The target is the allosteric (dimerisation) domain-containing protein of 2-isopropylmalate synthase LeuA, from Mycobacteriales.

Target sequence: MHSSTTIPPRTDPFTDRFGVPLPRGLREEAGEMSWTSFCQTYERHAGSLRLGQWSENDGIYQATLAIGERIESSTAAACGPMAALTAMLSERGIRMETLSFHQLRDGDQTFTFVRGTNGASTAWAMGRAHDAIASSLRAVTACANRLAC

Starting minibinder sequence: MIREKDSVEITENGDLTVYFEDPYRYYSKEQLEEIEREVKKLLRKLMKERPDLRSLHDDLQFLFRRFRRRLRR

Co-folded model of the target and the binder:
Amino acid sequence: MHSSTTIPPRTDPFTDRFGVPLPRGLREEAGEMSWTSFCQTYERHAGSLRLGQWSENDGIYQATLAIGERIESSTAAACGPMAALTAMLSERGIRMETLSFHQLRDGDQTFTFVRGTNGASTAWAMGRAHDAIASSLRAVTACANRLAC
Amino acid sequence: MIREKDSVEITENGDLTVYFEDPYRYYSKEQLEEIEREVKKLLRKLMKERPDLRSLHDDLQFLFRRFRRRLRR
Repeated sequence: MHSSTTIPPRTDPFTDRFGVPLPRGLREEAGEMSWTSFCQTYERHAGSLRLGQWSENDGIYQATLAIGERIESSTAAACGPMAALTAMLSERGIRMETLSFHQLRDGDQTFTFVRGTNGASTAWAMGRAHDAIASSLRAVTACANRLAC
Repeated sequence: MIREKDSVEITENGDLTVYFEDPYRYYSKEQLEEIEREVKKLLRKLMKERPDLRSLHDDLQFLFRRFRRRLRR
């Protein structure tokens, strides 16, 4: 070793990268995980649910949902986009209810963190996109996949 | 009104935190109604400068309505 040991920083990878803290529960759970590991843990879409096309017209939302090998069109009337996706998932037996919501912008990207429940467990998830709506929907989708595991 | 461990924060650059460890355990229906009213007031002011936050306003209304509905059961 060519240098003495230094005390490593005790900040989470998001705080190190963006200079603002993660929500307390997520910060405690993630610990000192690398940014790459953080994204693979919280942002990934490894589960069976994928969200495809999304559109809105006057409070009526349309989406393409892939659930395993099935691809389905869904329509919902709702007060907002997360409410719409929640309803679409509920119609298909996929329970995801948002308990916590955190959204911030960094340059051209919007990051959304949700903590959700299916009634039996809780999970954190992250989504990002240029668009705030897409960021939120990606977070909800990722959370639903994590809750299914 | 809000527990030390929970957060509802809106910054000048439009960053938002709504964090509840367990809203159904620690808050009454009346307390959640008051928090929702305060959040709506702040978001209305912010939306005058940031109209792109309309969808966030709509989704936060949904979140608080769900909390209140759960407490009735």

All structures and binding effects here are computational predictions, not experimental measurements.

The first candidate changes binder Gly14 to Tyr, in the second strand, where glycine has no lasting contact with the target. Predicted binding is essentially unchanged. The tyrosine finds no steady partner either, so its ring probably adds little. The starting design remains the parent, the best design so far, on which each candidate is built.

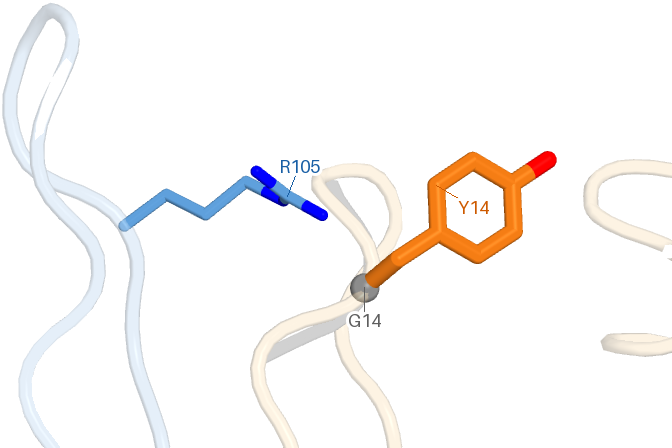
Gly14 to Tyr near target Arg105, with the old residue in gray, the new side chain in orange and the target in blue. These views use one predicted model apiece and draw its polar contacts as dashes; the text counts only contacts that most of the models share.

In the binder's second helix, Ser55 rests against target Pro81 and Ile133. Mutating Ser55 to Leu reduces predicted binding. The binder cannot be placed reliably, so new contacts are unknown, but this spot may have little room for a larger side chain.

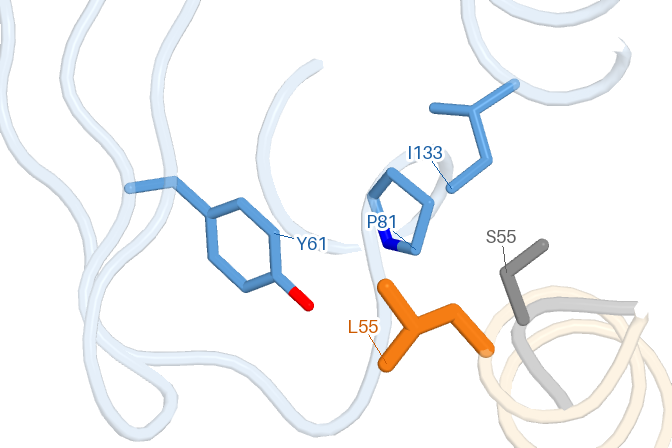
Ser55 to Leu, with target Tyr61, Pro81 and Ile133.

Phe20 to Met alters a binder loop residue whose backbone hydrogen-bonds to target Ser100 and Arg115. Predicted binding is weaker than the parent's. No dependable bound arrangement emerges, and since methionine offers the same backbone groups, the contacts do not explain the loss.

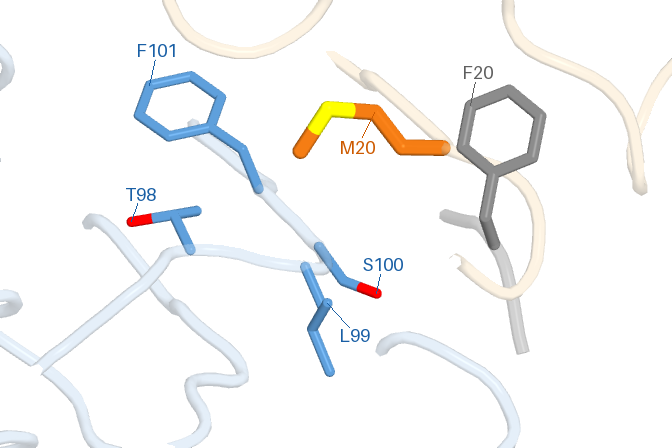
Phe20 to Met, overlaid on the parent's pose, with target Thr98, Leu99, Ser100 and Phe101.

The next candidate pairs Thr17 to Ser with Val18 to Ile in the binder's second strand. Thr17 hydrogen-bonds to target His102, and Val18 pairs backbone to backbone with target Phe101. Predicted binding is greatly improved, and both mutations enter the parent. Both bonds persist, and Ser17 also nestles against His102. Nearby, binder Asp15 gains contact with target Gln103 and a salt bridge to target Arg105, which also bonds to the backbone of binder Asn13. Although some contacts elsewhere are lost, the strand may sit better overall. Neither mutation can be credited alone.

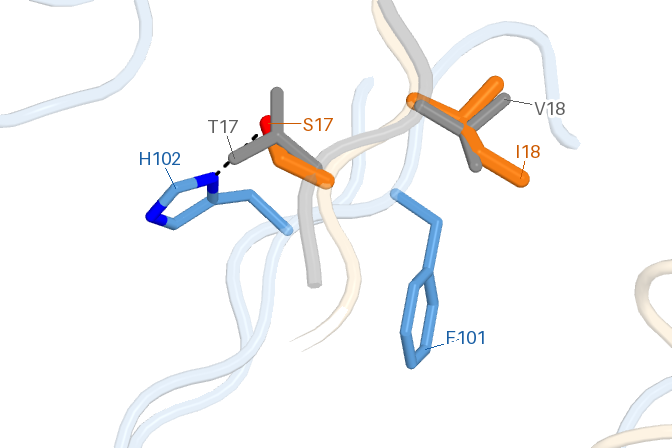
Thr17 to Ser and Val18 to Ile, with target Phe101 and His102.

Glu21 to Lys reverses a charge in the binder loop, where the Glu21 backbone hydrogen-bonds to target Arg115. This is computed to be strongly unfavorable. The binder's placement becomes uncertain, possibly because lysine brings a positive charge near the arginine.

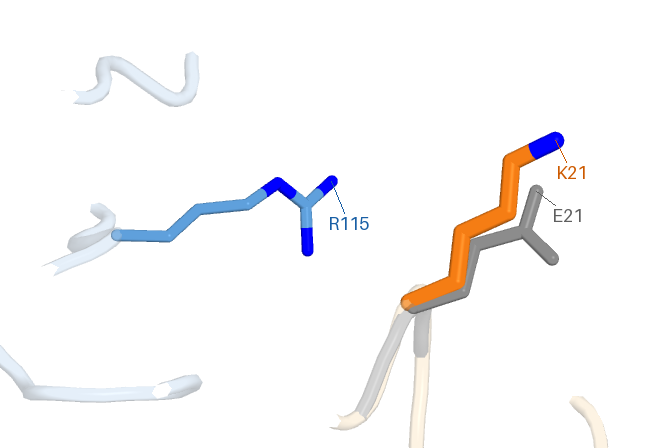
Glu21 to Lys beside target Arg115.

Binder Asp59, in the second helix, lies against target Gly80, Pro81 and Met82 and hydrogen-bonds to the backbone of Met82 and Ala83. Changing Asp59 to Lys is predicted to diminish binding sharply, leaving no trustworthy model of the complex. These target residues begin a helix, where exposed backbone NH groups likely favor a negatively charged acceptor.

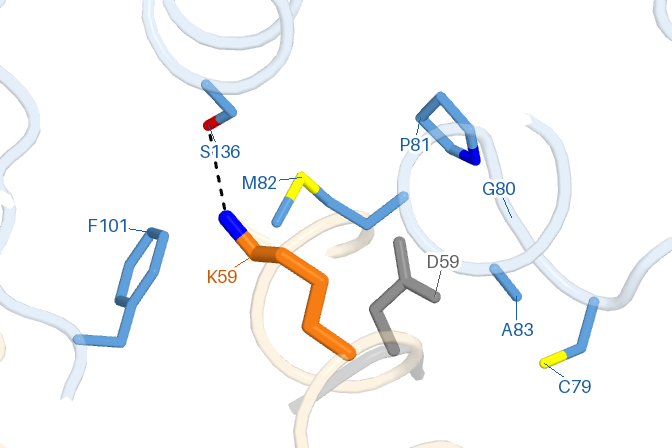
Asp59 to Lys, with target Cys79 through Ala83, Phe101 and Ser136.

Thr11 to Asp changes a residue in the binder's first strand that only grazes target His102. Predicted binding is much weaker. Aspartate makes no persistent target contact, but so small a loss hardly explains the result. Threonine suits strands better than aspartate, so the binder's own fold may suffer.

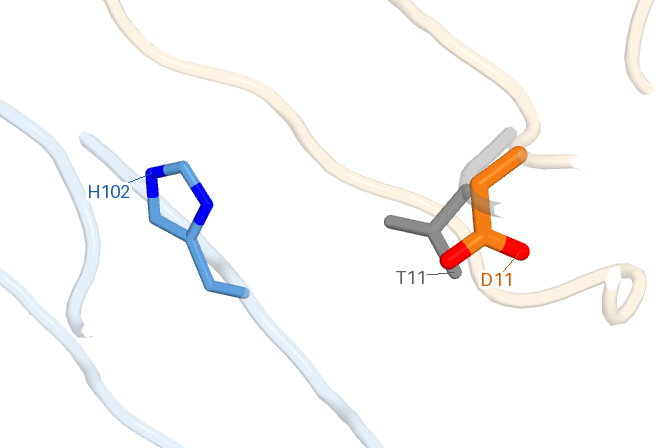
Thr11 to Asp near target His102.

In the binder's second strand, Leu16 shares a backbone hydrogen bond with target Gln103. With Leu16 to Tyr, predicted binding is greatly reduced. The complex has no well-defined arrangement, perhaps because the bulky ring crowds the paired strands.

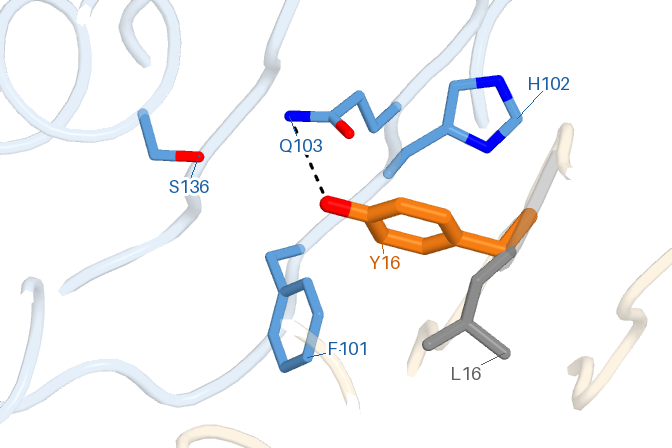
Leu16 to Tyr, with target Phe101, His102, Gln103 and Ser136.

Another candidate combines Tyr19 to Trp with Asp59 to Asn. Binder Tyr19 touches target Gly25 and Trp124, while Asp59 caps the target helix at Met82 and Ala83. The pair is computed to be highly unfavorable and yields no reliable placement. Losing the cap's negative charge would fit the lysine result, but the larger tryptophan could also be responsible.

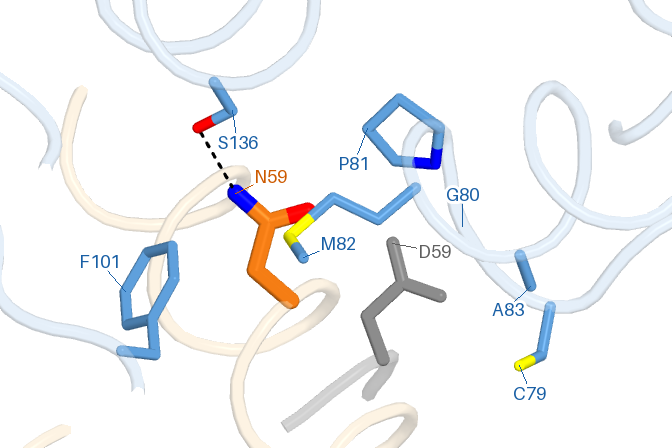
Asp59 to Asn, with target Cys79 through Ala83, Phe101 and Ser136.

Ser55 to Glu replaces a binder serine that, in this parent, only brushes target Glu56, Tyr61, Cys79 through Pro81, and Ile133. Predicted binding is reduced. Glutamate presses against Pro81 and Ile133 but sits near the similarly charged Glu56, while binder Leu53 and Leu56 lose touch with target Ala132 and Met82, respectively. Repulsion may contribute, though size would account for both glutamate and leucine.

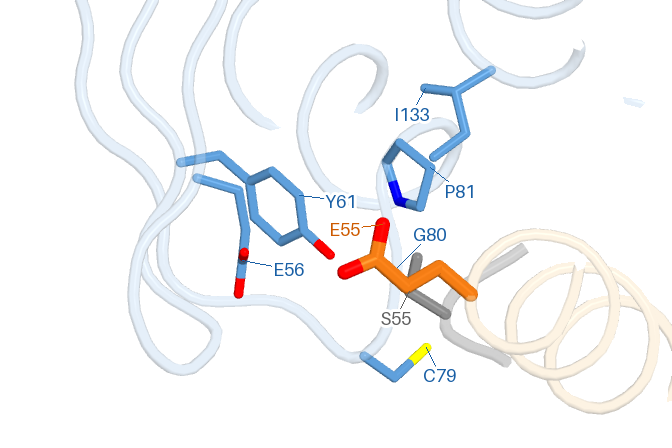
Ser55 to Glu among target Glu56, Tyr61, Cys79 through Pro81, and Ile133.

Glu21 to Asn puts a neutral side chain where the binder backbone bonds to target Arg115. Predicted binding is far weaker, and the binding mode is unresolved. Since asparagine and lysine both fare badly, the likely common cause is losing glutamate's attraction to the arginine, although no salt bridge is seen there.

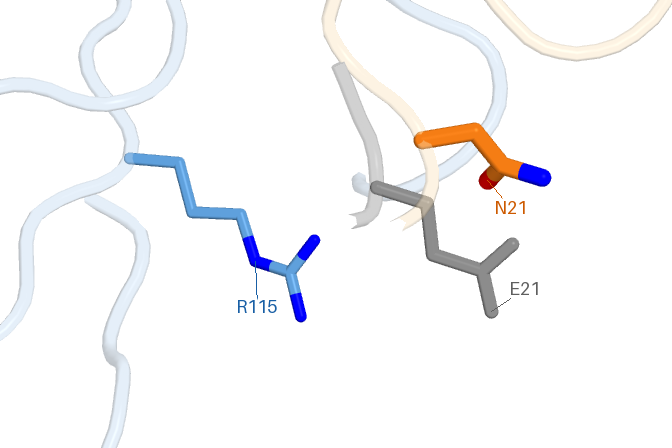
Glu21 to Asn beside target Arg115.

Asp15 to Asn and Phe62 to Tyr come together next. Binder Asp15 touches target Gln103 and Leu104 and holds Arg105 by a salt bridge and a hydrogen bond to its backbone. Phe62, in the binder's second helix, meets target Cys79. The combination is predicted to diminish binding greatly. Asn15 keeps the Leu104 contact and the hydrogen bond but loses Gln103 and the salt bridge, while Tyr62 additionally reaches target Ala83. The lost charge is a plausible cause, though the pair does not isolate it.

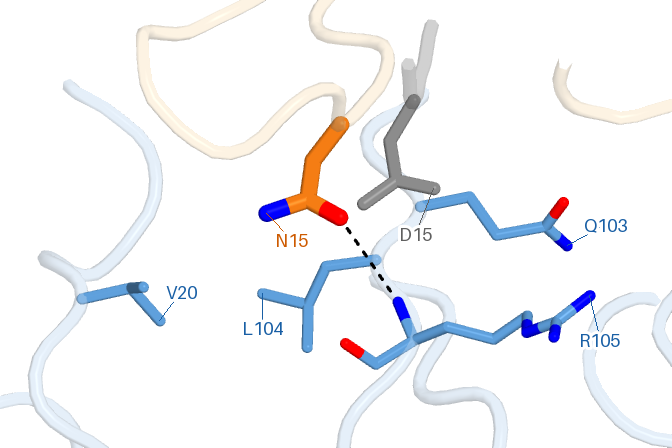
Asp15 to Asn, with target Val20, Gln103, Leu104 and Arg105.

Leu53 to Phe and Leu60 to Trp enlarge a binder loop residue touching target Ala132 and a helix residue touching target Phe101. Predicted binding is much reduced. Trp60 still meets Phe101, but Phe53 leaves Ala132 and only skims target Gln103, and binder Asp15 loses its salt bridge. One or both rings may be too large for a close fit.

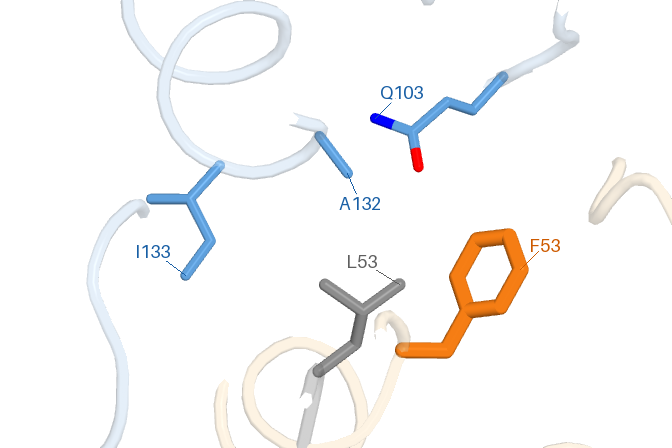
Leu53 to Phe, with target Gln103, Ala132 and Ile133.

Phe20 to Met returns, now on the parent carrying Ser17 and Ile18, where the Phe20 backbone still bonds to target Ser100 and Arg115. This time predicted binding is stronger, and Met20 is carried forward. Methionine makes the same bonds, so the contacts leave the gain unexplained. The reversal suggests that its effect depends on the neighboring strand residues.

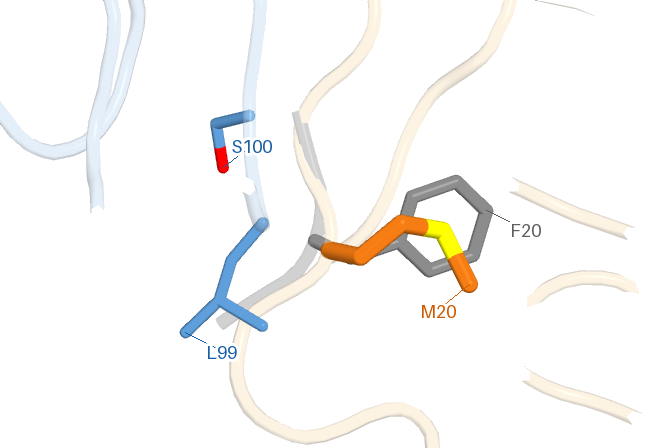
Phe20 to Met, with target Leu99 and Ser100.

Asp15 to Asn is then tried alone, in a parent where the binder aspartate lies against target Gln103 and Leu104. The mutation is computed to be very unfavorable, and the binder's position becomes uncertain. Because asparagine is similar in size, the negative charge near target Arg105 probably matters even without a steady salt bridge.

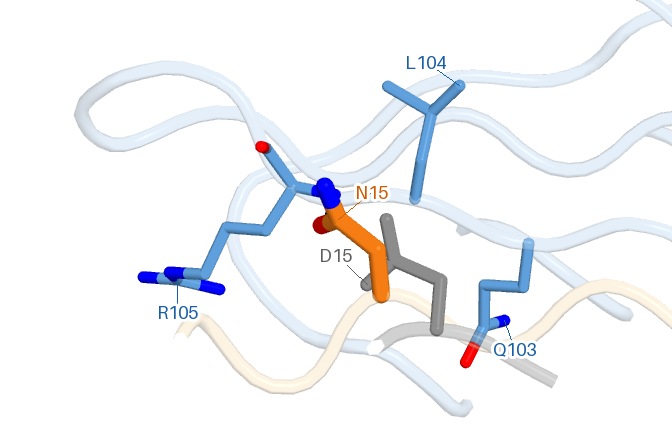
Asp15 to Asn, with target Gln103, Leu104 and Arg105.

Leu16 to Ile reshapes the binder strand residue paired with the backbone of target Gln103. It is predicted to boost binding and joins the parent. Ile16 keeps that bond and adds contact with target Phe101. Binder Leu56 reaches target Ala132, although Asp15 and Ser17 lose some packing. Isoleucine branches close to the backbone, which may favor the strand without tyrosine's bulk.

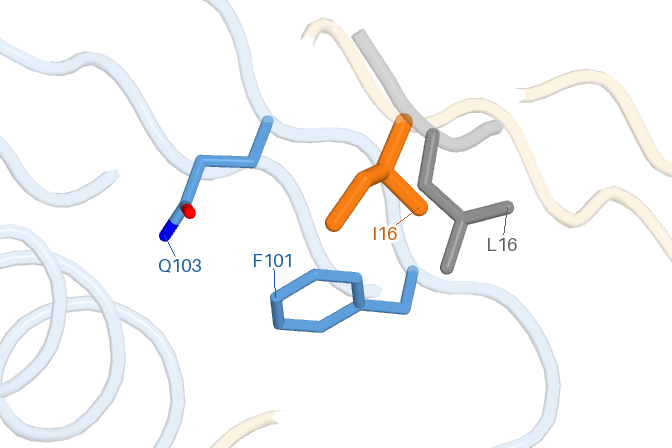
Leu16 to Ile, with target Phe101 and Gln103.

The best design overall carries Leu16 to Ile, Thr17 to Ser, Val18 to Ile and Phe20 to Met. Its predicted binding is far stronger than the starting design's, and its interface is modelled with confidence.

Final sequence: MIREKDSVEITENGDISIYMEDPYRYYSKEQLEEIEREVKKLLRKLMKERPDLRSLHDDLQFLFRRFRRRLRR

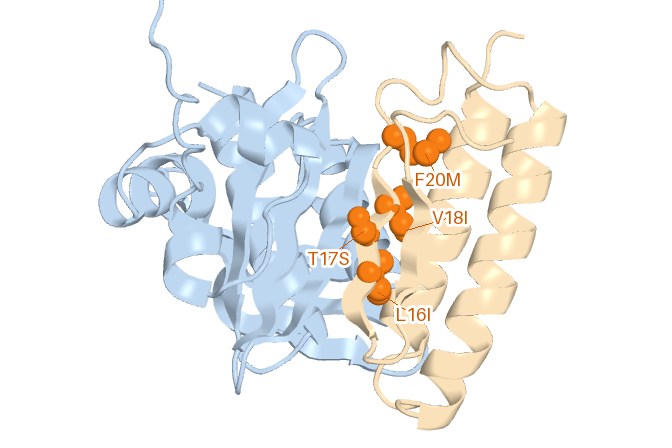
The final complex, with the target pale blue, the binder pale orange and the mutated side chains as orange spheres.

Against this target, the predictions favor a binder strand paired with target Phe101 through Gln103. On the binder, that means isoleucine at 16, serine and isoleucine together at 17 and 18 and, with that pair present, methionine in the loop at 20. They also favor keeping three acidic binder residues: Asp15 near target Arg105, Glu21 near target Arg115, and Asp59 at the start of the target helix bearing Met82 and Ala83. Binder Leu53, Leu56 and Leu60 supply nonpolar contacts to target Ala132, Ile133 and Phe101. Binder Leu63 and Phe67 cover target Thr98 and Leu99, and binder Arg70 forms a salt bridge with target Glu97, though these three positions are not varied.

The predictions disfavor removing the negative charge at binder positions 15, 21 and 59, enlarging Ser55, placing aspartate at 11 or tyrosine at 16, and putting aromatic rings at 53 and 60 together.